Designing a nanobody against a halobacterial output domain

How does a binder grip a site that mixes acidic side chains, oily patches and exposed backbone? Charges need water or a partner, hydrophobic groups favor burial, and backbone hydrogen bonds demand close alignment. Here a nanobody faces all three problems on a Halobacterial output domain-containing protein from Halobacteriales. Every structure and binding outcome below is computed, and none comes from experiment.

Target sequence: MENSSSRVDGGRGTGQTISKTFDWSETPPSVAVVRLLSVATNADPTEVEPLAETVDPDALDRLVPSMDAESHLEFTHCCLSIVLYGDGRAAVESEDC

Starting nanobody: QLQLVESGGGLVQAGGSMRLSCAASGSIDTLYMGWHRQAPGKQRELVAAILGRGTAYDDSVKGRFTISRDNTKNTVYLQMNSLKVEDTAVYYCARLARVDGKPEDYWGQGTQVTVSS

Residues are numbered sequentially along each chain, without an antibody numbering scheme. Each variant is made from, and compared with, the best design so far, called the template.

Q: Binder G54, in CDR2, grazes target T54, V55, E74 and F75, while binder D105, in CDR3, forms a salt bridge with target R62. Would G54W with D105Y be a gain or a loss for binding?

A: A predicted loss, so the template stays. The variant has no reliable modelled placement. Tryptophan may not fit where glycine sat, and tyrosine gives up the charge pairing, but their effects cannot be separated.

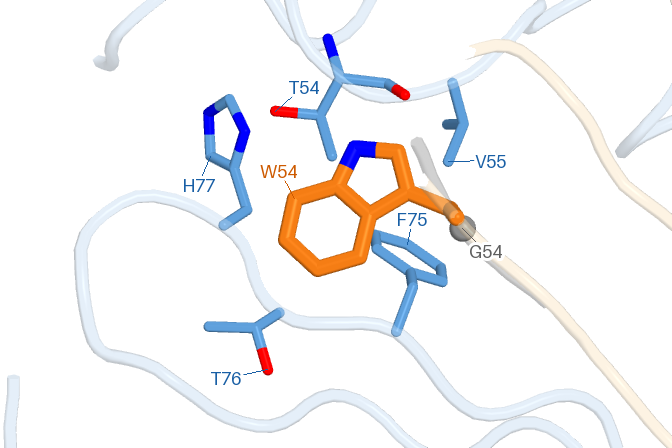
G54W is overlaid on the template's pose near target T54, V55 and F75, with the old residue gray, the new one orange and the target blue. In every panel, a dashed line is a polar contact in that particular model; the text counts only contacts that most of the models share.

Q: In the binder, L51 rests against target L63 and L73, Y57 brushes target H72, and P103 brushes target R62. How do L51H, Y57D and P103M affect recognition?

A: Predicted recognition suffers, and the mutations are dropped. No convincing complex emerges. One possible cause is that polar histidine suits the target's two leucines poorly.

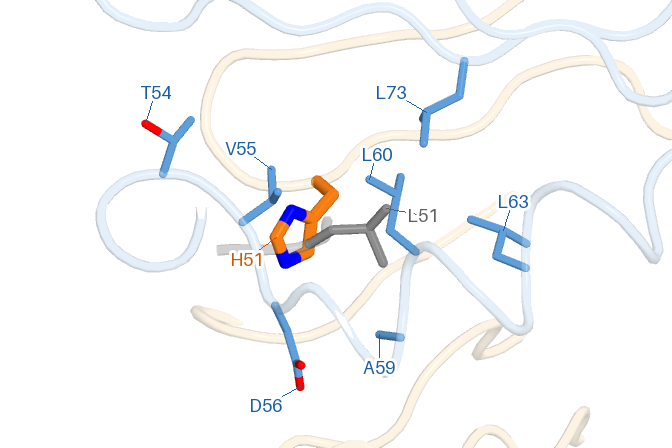
L51H is shown with target V55, A59, L60, L63 and L73.

Q: Binder T30, in CDR1, has no stable contact. Binder D58 hydrogen-bonds to target S71 near the acidic target D68, and binder R98 forms a salt bridge with the target's own D58. T30I, D58L and R98Y: keep or toss?

A: Keep; predicted binding improves, and this becomes the template. I30 still has no steady partner, L58 lies against target E70, and Y98 against target D58. Binder Y32 now reaches target L63, while binder Y57 and D59 gain backbone hydrogen bonds with target H72 and E70, respectively. Relieving charge repulsion may let the backbones pair better, though no mutation is tested alone.

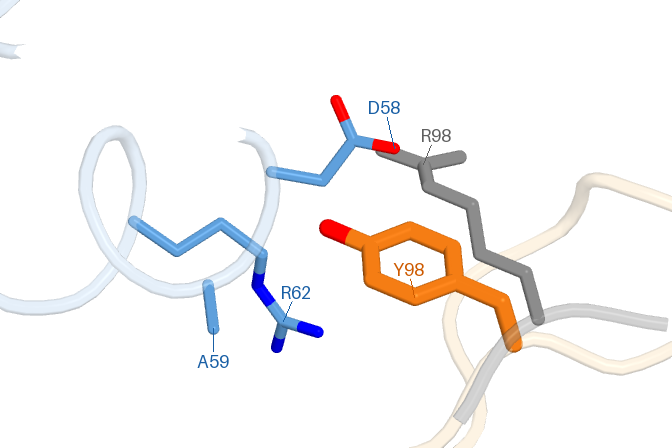
R98Y is shown with target D58, A59 and R62.

Q: In CDR2, T55 pairs its backbone with target E74, A56 sits against target L73, and L58 against target E70. Are T55R, A56F and L58H good or bad news for binding?

A: Bad news: predicted binding falls, and the template stands. The variant cannot be placed with confidence. Larger side chains may pry apart the closely paired backbones.

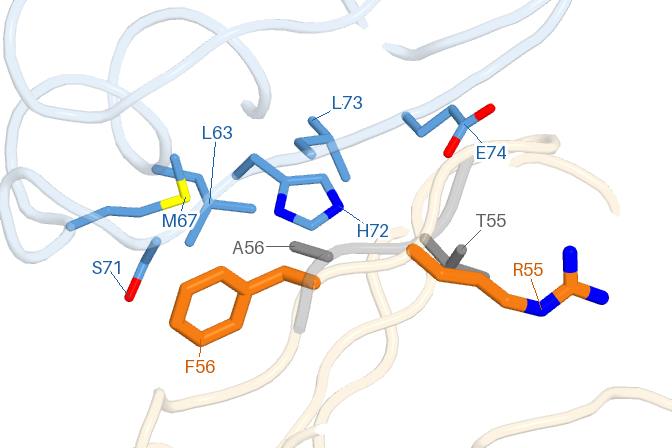
A56F and T55R are shown with target L63, M67, H72, L73 and E74.

Q: Binder A49 skims target L63, binder L51 nestles among target A59, L60, L63 and L73, and binder D105 pairs with target R62. Are A49K, L51Y and D105E expected to enhance or reduce affinity?

A: They are expected to reduce it sharply and are discarded. No dependable arrangement is found. Since D105E preserves the charge, the likelier causes are a lysine and a bulky tyrosine crowding the hydrophobic patch.

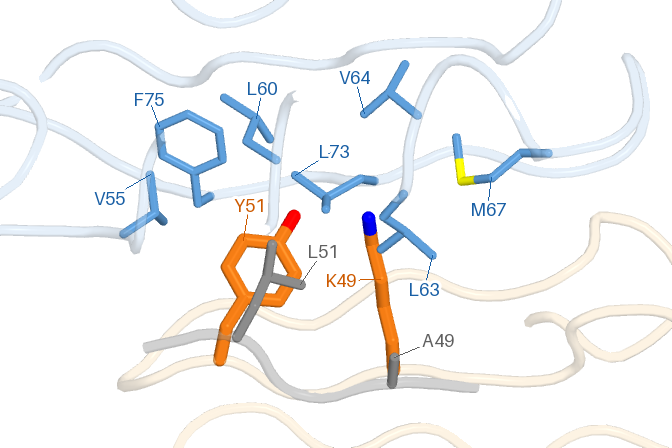
L51Y and A49K are overlaid on the template's pose near target L60, L63, M67 and L73.

Q: Binder Y32, in CDR1, touches target L63, part of the patch that holds binder L51. Could Y32F with L51K give a tighter hold?

A: No, the predicted hold is far looser, and the template is unchanged. The complex is too uncertain to read. Burying lysine's charge among leucines probably costs more than removing tyrosine's hydroxyl.

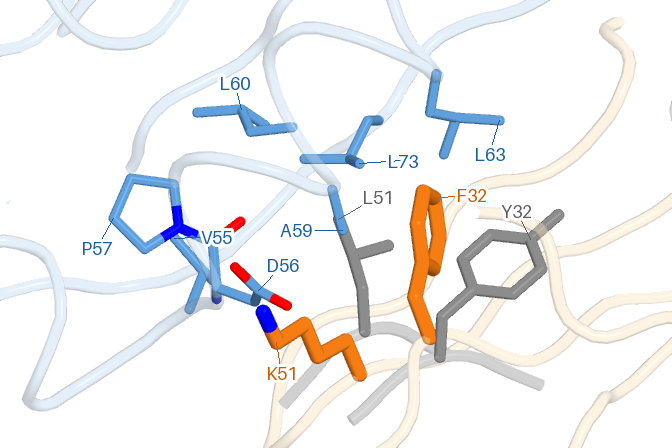
L51K and Y32F are overlaid on the template's pose near target A59, L60, L63 and L73.

Q: Binder L31, in CDR1, makes no lasting contact, and binder A56 lies against target L73. Would L31R with A56Y be a gain or a loss?

A: A large predicted loss, so neither is kept. Again there is no trustworthy placement. This second setback involving an aromatic residue at binder position 56 suggests that space there is limited.

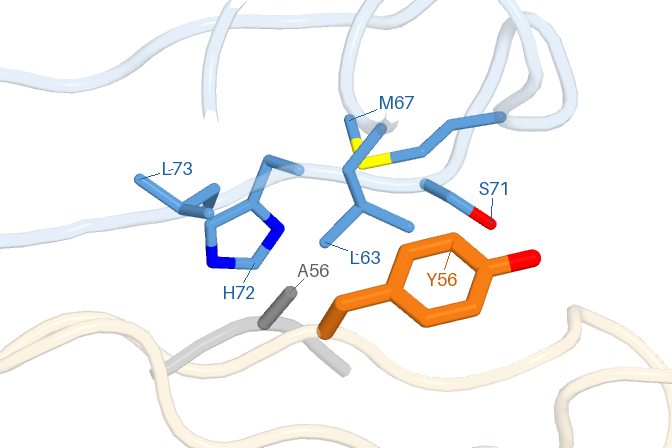
A56Y is shown with target L63, M67, S71, H72 and L73.

Q: Binder L31 still lacks a steady partner, while P103 in CDR3 leans on target R62. What do L31P and P103L do to recognition?

A: Predicted recognition improves greatly, making this the template. P31 contacts target D56 and A59. L103 covers target D58, A59 and R62, and its backbone hydrogen-bonds to that arginine. Binder L51 gains target V55, binder L96 gains target A59, and binder Y98 trades its contact with target D58 for a hydrogen bond to target D56. Rigid proline may shape CDR1 while leucine extends the reach of CDR3, letting both loops close on the same helix.

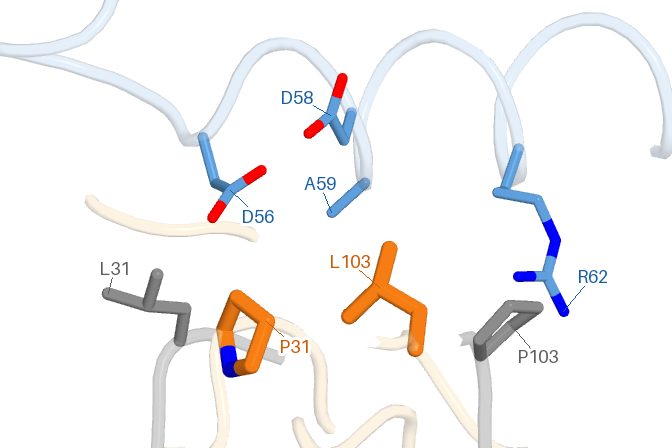
P103L and L31P are shown with target D56, D58, A59 and R62.

Q: Binder Y32 meets target L63, and binder L58 meets target E70. Y32V and L58N: keep or toss?

A: Keep; modelled binding improves, and the template takes both. V32 retains target L63, N58 only grazes target D68, E70 and S71, and binder L96 loses target A59. These contacts do not explain the gain, although neutral, polar asparagine may suit its acidic surroundings.

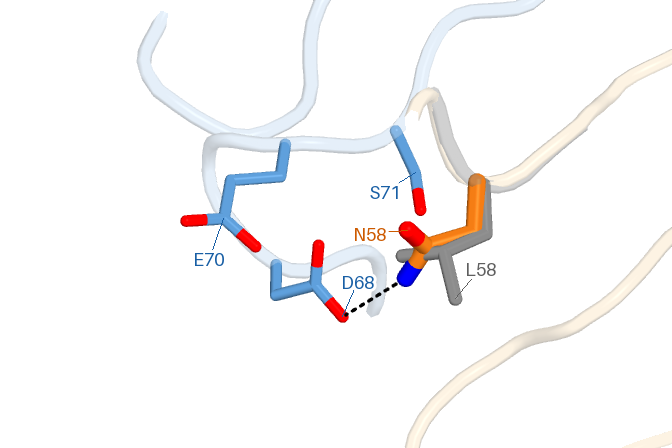
L58N is shown with target D68, E70 and S71.

Q: Binder P31 touches target D56 and A59, binder R53 lies along target T54 with their backbones bonded, and binder A56 meets target L73. Are P31K, R53T and A56W good or bad news?

A: Bad news: predicted binding drops steeply, and all three are set aside. No credible complex forms in the prediction. Tryptophan fits the pattern of crowding at binder position 56, and losing proline may add to the cost.

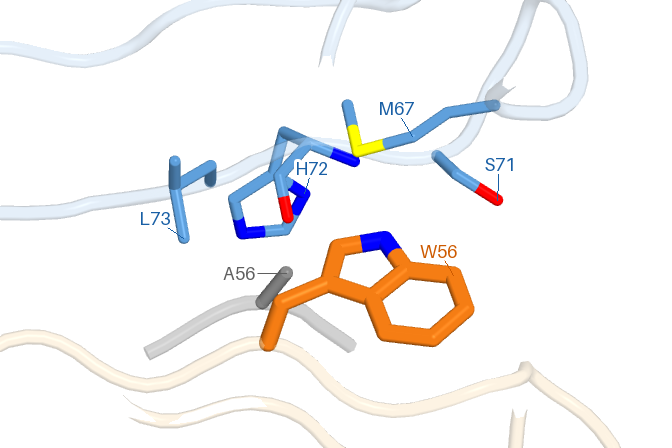
A56W is shown with target M67, S71, H72 and L73.

Q: Binder G52 brushes target T54, binder R53 bonds to that residue's backbone, and binder L103 spans target D58, A59 and R62. Are G52L, R53D and L103Y expected to enhance or reduce affinity?

A: They are expected to reduce it greatly, so the template stays. L52 reaches target V55 and D53 preserves the backbone bond, but Y103 keeps only its packing against target R62. Binder P31, V32 and L51 lose target A59, L63 and V55, respectively. Added bulk may be lifting neighboring residues off the surface.

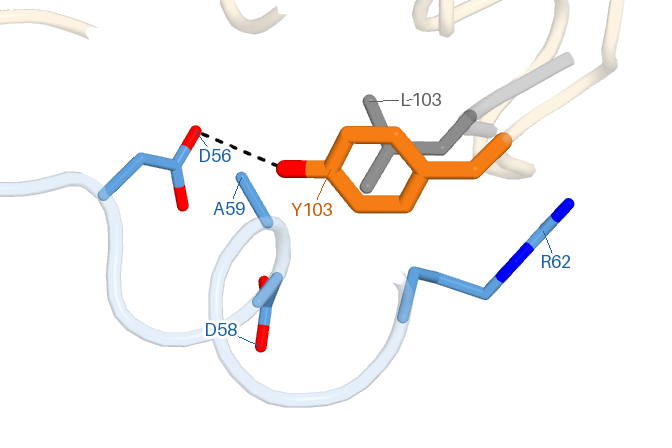
L103Y is shown with target D56, D58, A59 and R62.

Q: Binder R53 holds target T54 through packing and a backbone bond, and binder D105 has its salt bridge to target R62. Could R53Y with D105Y give a tighter hold?

A: No, the predicted hold stays similar, and the template is retained. Y53 keeps both interactions, Y105 lightly touches target R62, L63 and S66, and binder L96 regains target A59. The salt bridge seems dispensable, unless other changes offset its loss. That casts suspicion on G54W in the first variant.

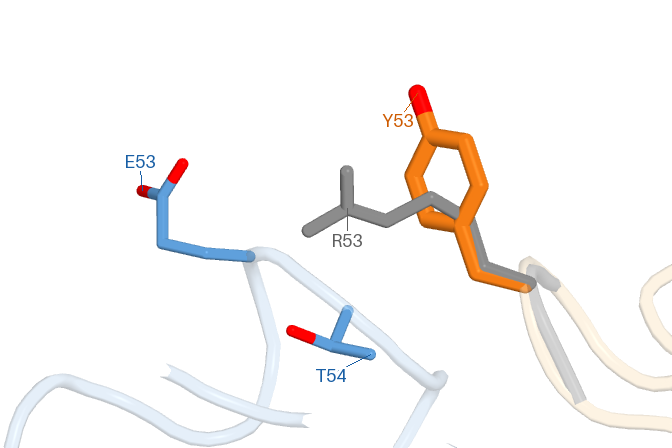
R53Y is shown with target E53 and T54.

Q: Binder A56 sits on target L73, and binder L103 on target D58, A59 and R62. Would A56G with L103T be a gain or a loss?

A: A large predicted loss, and neither carries forward. G56 hardly reaches target L73, T103 has no stable contact, and binder P31 loses target D56. Both mutations remove hydrophobic surface, probably leaving too little to fill the interface.

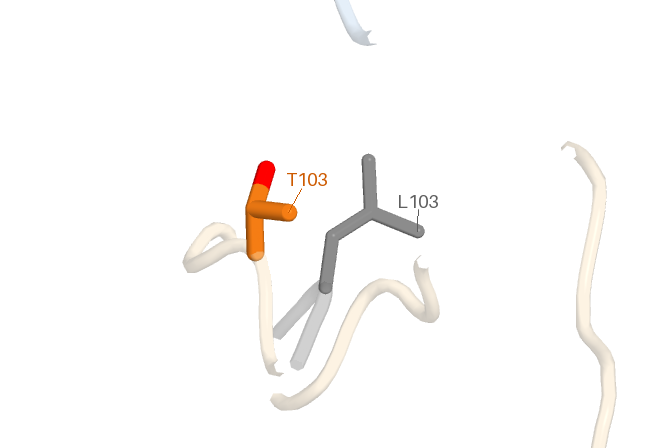
L103T is shown with the old binder overlaid on the new pose and no target residue near enough to draw.

Q: Binder V32 contacts target L63, while binder N58 skims target D68, E70 and S71. How do V32L and N58G affect recognition?

A: Predicted recognition looks essentially the same, so the template stands. L32 still meets target L63, and G58 grazes target S71. Binder L51 loses target L63, and binder D59 loses hydrogen bonds to target E70 and H72. The contacts do not show why these losses cost so little.

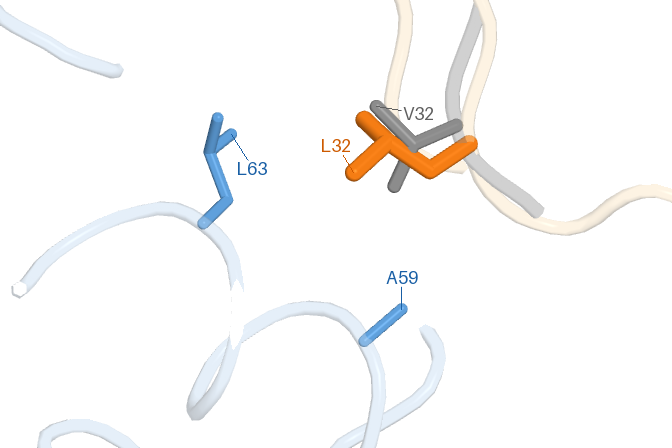
V32L is shown with target A59 and L63.

Q: Binder P31 rests on target D56 and A59, and binder G54 lightly touches target V55, L73, E74 and F75. P31M and G54Y: keep or toss?

A: Toss; predicted binding is much worse. The variant finds no well-defined position on the target. As with tryptophan earlier, a ring may not fit at binder position 54, though replacing proline could also contribute.

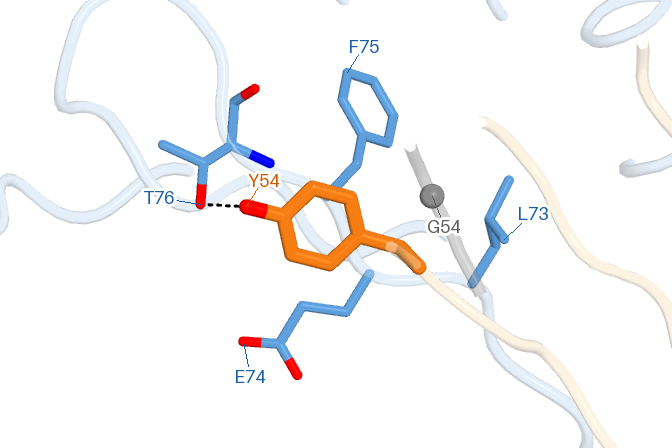
G54Y is shown with target L73, E74, F75 and T76.

Q: Binder P31 contacts target D56 and A59, while binder R53 and Y57 pair their backbones with target T54 and H72. Are P31W, R53Y and Y57L good or bad news?

A: Bad news: computed binding is far weaker, and the template stays. Both backbone pairings survive, but W31 has no steady contact. Binder V32 loses target L63, binder L96 loses target R62, and binder K62 loses its salt bridge to target E74. R53Y appeared tolerable earlier, so P31W or Y57L is the likelier cause.

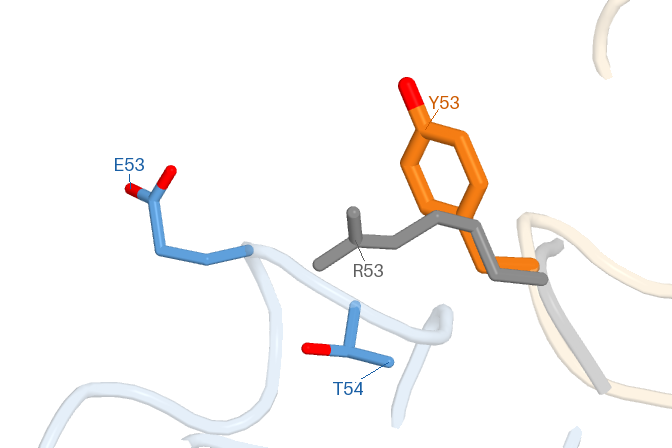
R53Y is shown in this variant beside target E53 and T54.

The best design is the ninth variant, which differs from the start by T30I, L31P, Y32V, D58N, R98Y and P103L. It is predicted to bind far better than the starting nanobody, with a confidently modelled interface.

Final nanobody: QLQLVESGGGLVQAGGSMRLSCAASGSIDIPVMGWHRQAPGKQRELVAAILGRGTAYNDSVKGRFTISRDNTKNTVYLQMNSLKVEDTAVYYCARLAYVDGKLEDYWGQGTQVTVSS

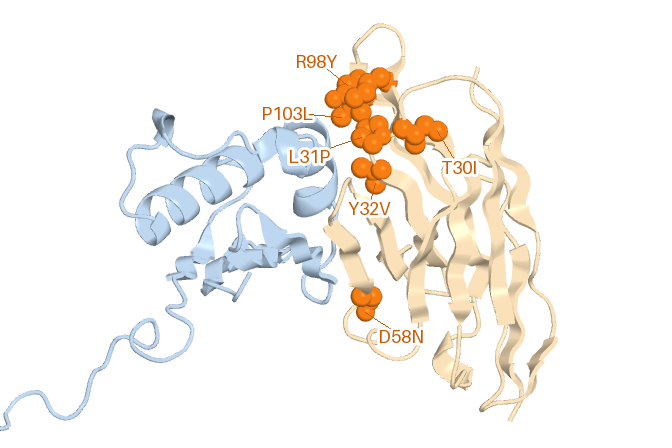
The final complex has the target in pale blue, the binder in pale orange and the side chains that differ from the start as orange spheres.

The predictions favor a hydrophobic center, with binder L51 against target V55, A59, L60 and L63, valine or leucine at binder position 32 beside target L63, and binder A56 on target L73. Around the target helix they favor binder P31 and L103, with binder Y98 hydrogen-bonding to target D56. Binder positions 53, 55, 57 and 59 supply backbone bonds to target T54, E74, H72 and E70, while framework L46 covers target M67 and framework K62 pairs with target E74. An uncharged residue appears to suit binder position 58, and positions 53 and 105 allow some latitude.

Because the mutations come in groups, the cautions are inferences. In the binder, the predictions argue against charged or polar groups at 49 and 51, aromatic bulk at 54 and 56, trimming A56 to glycine, and giving up the close fit of P31 or L103.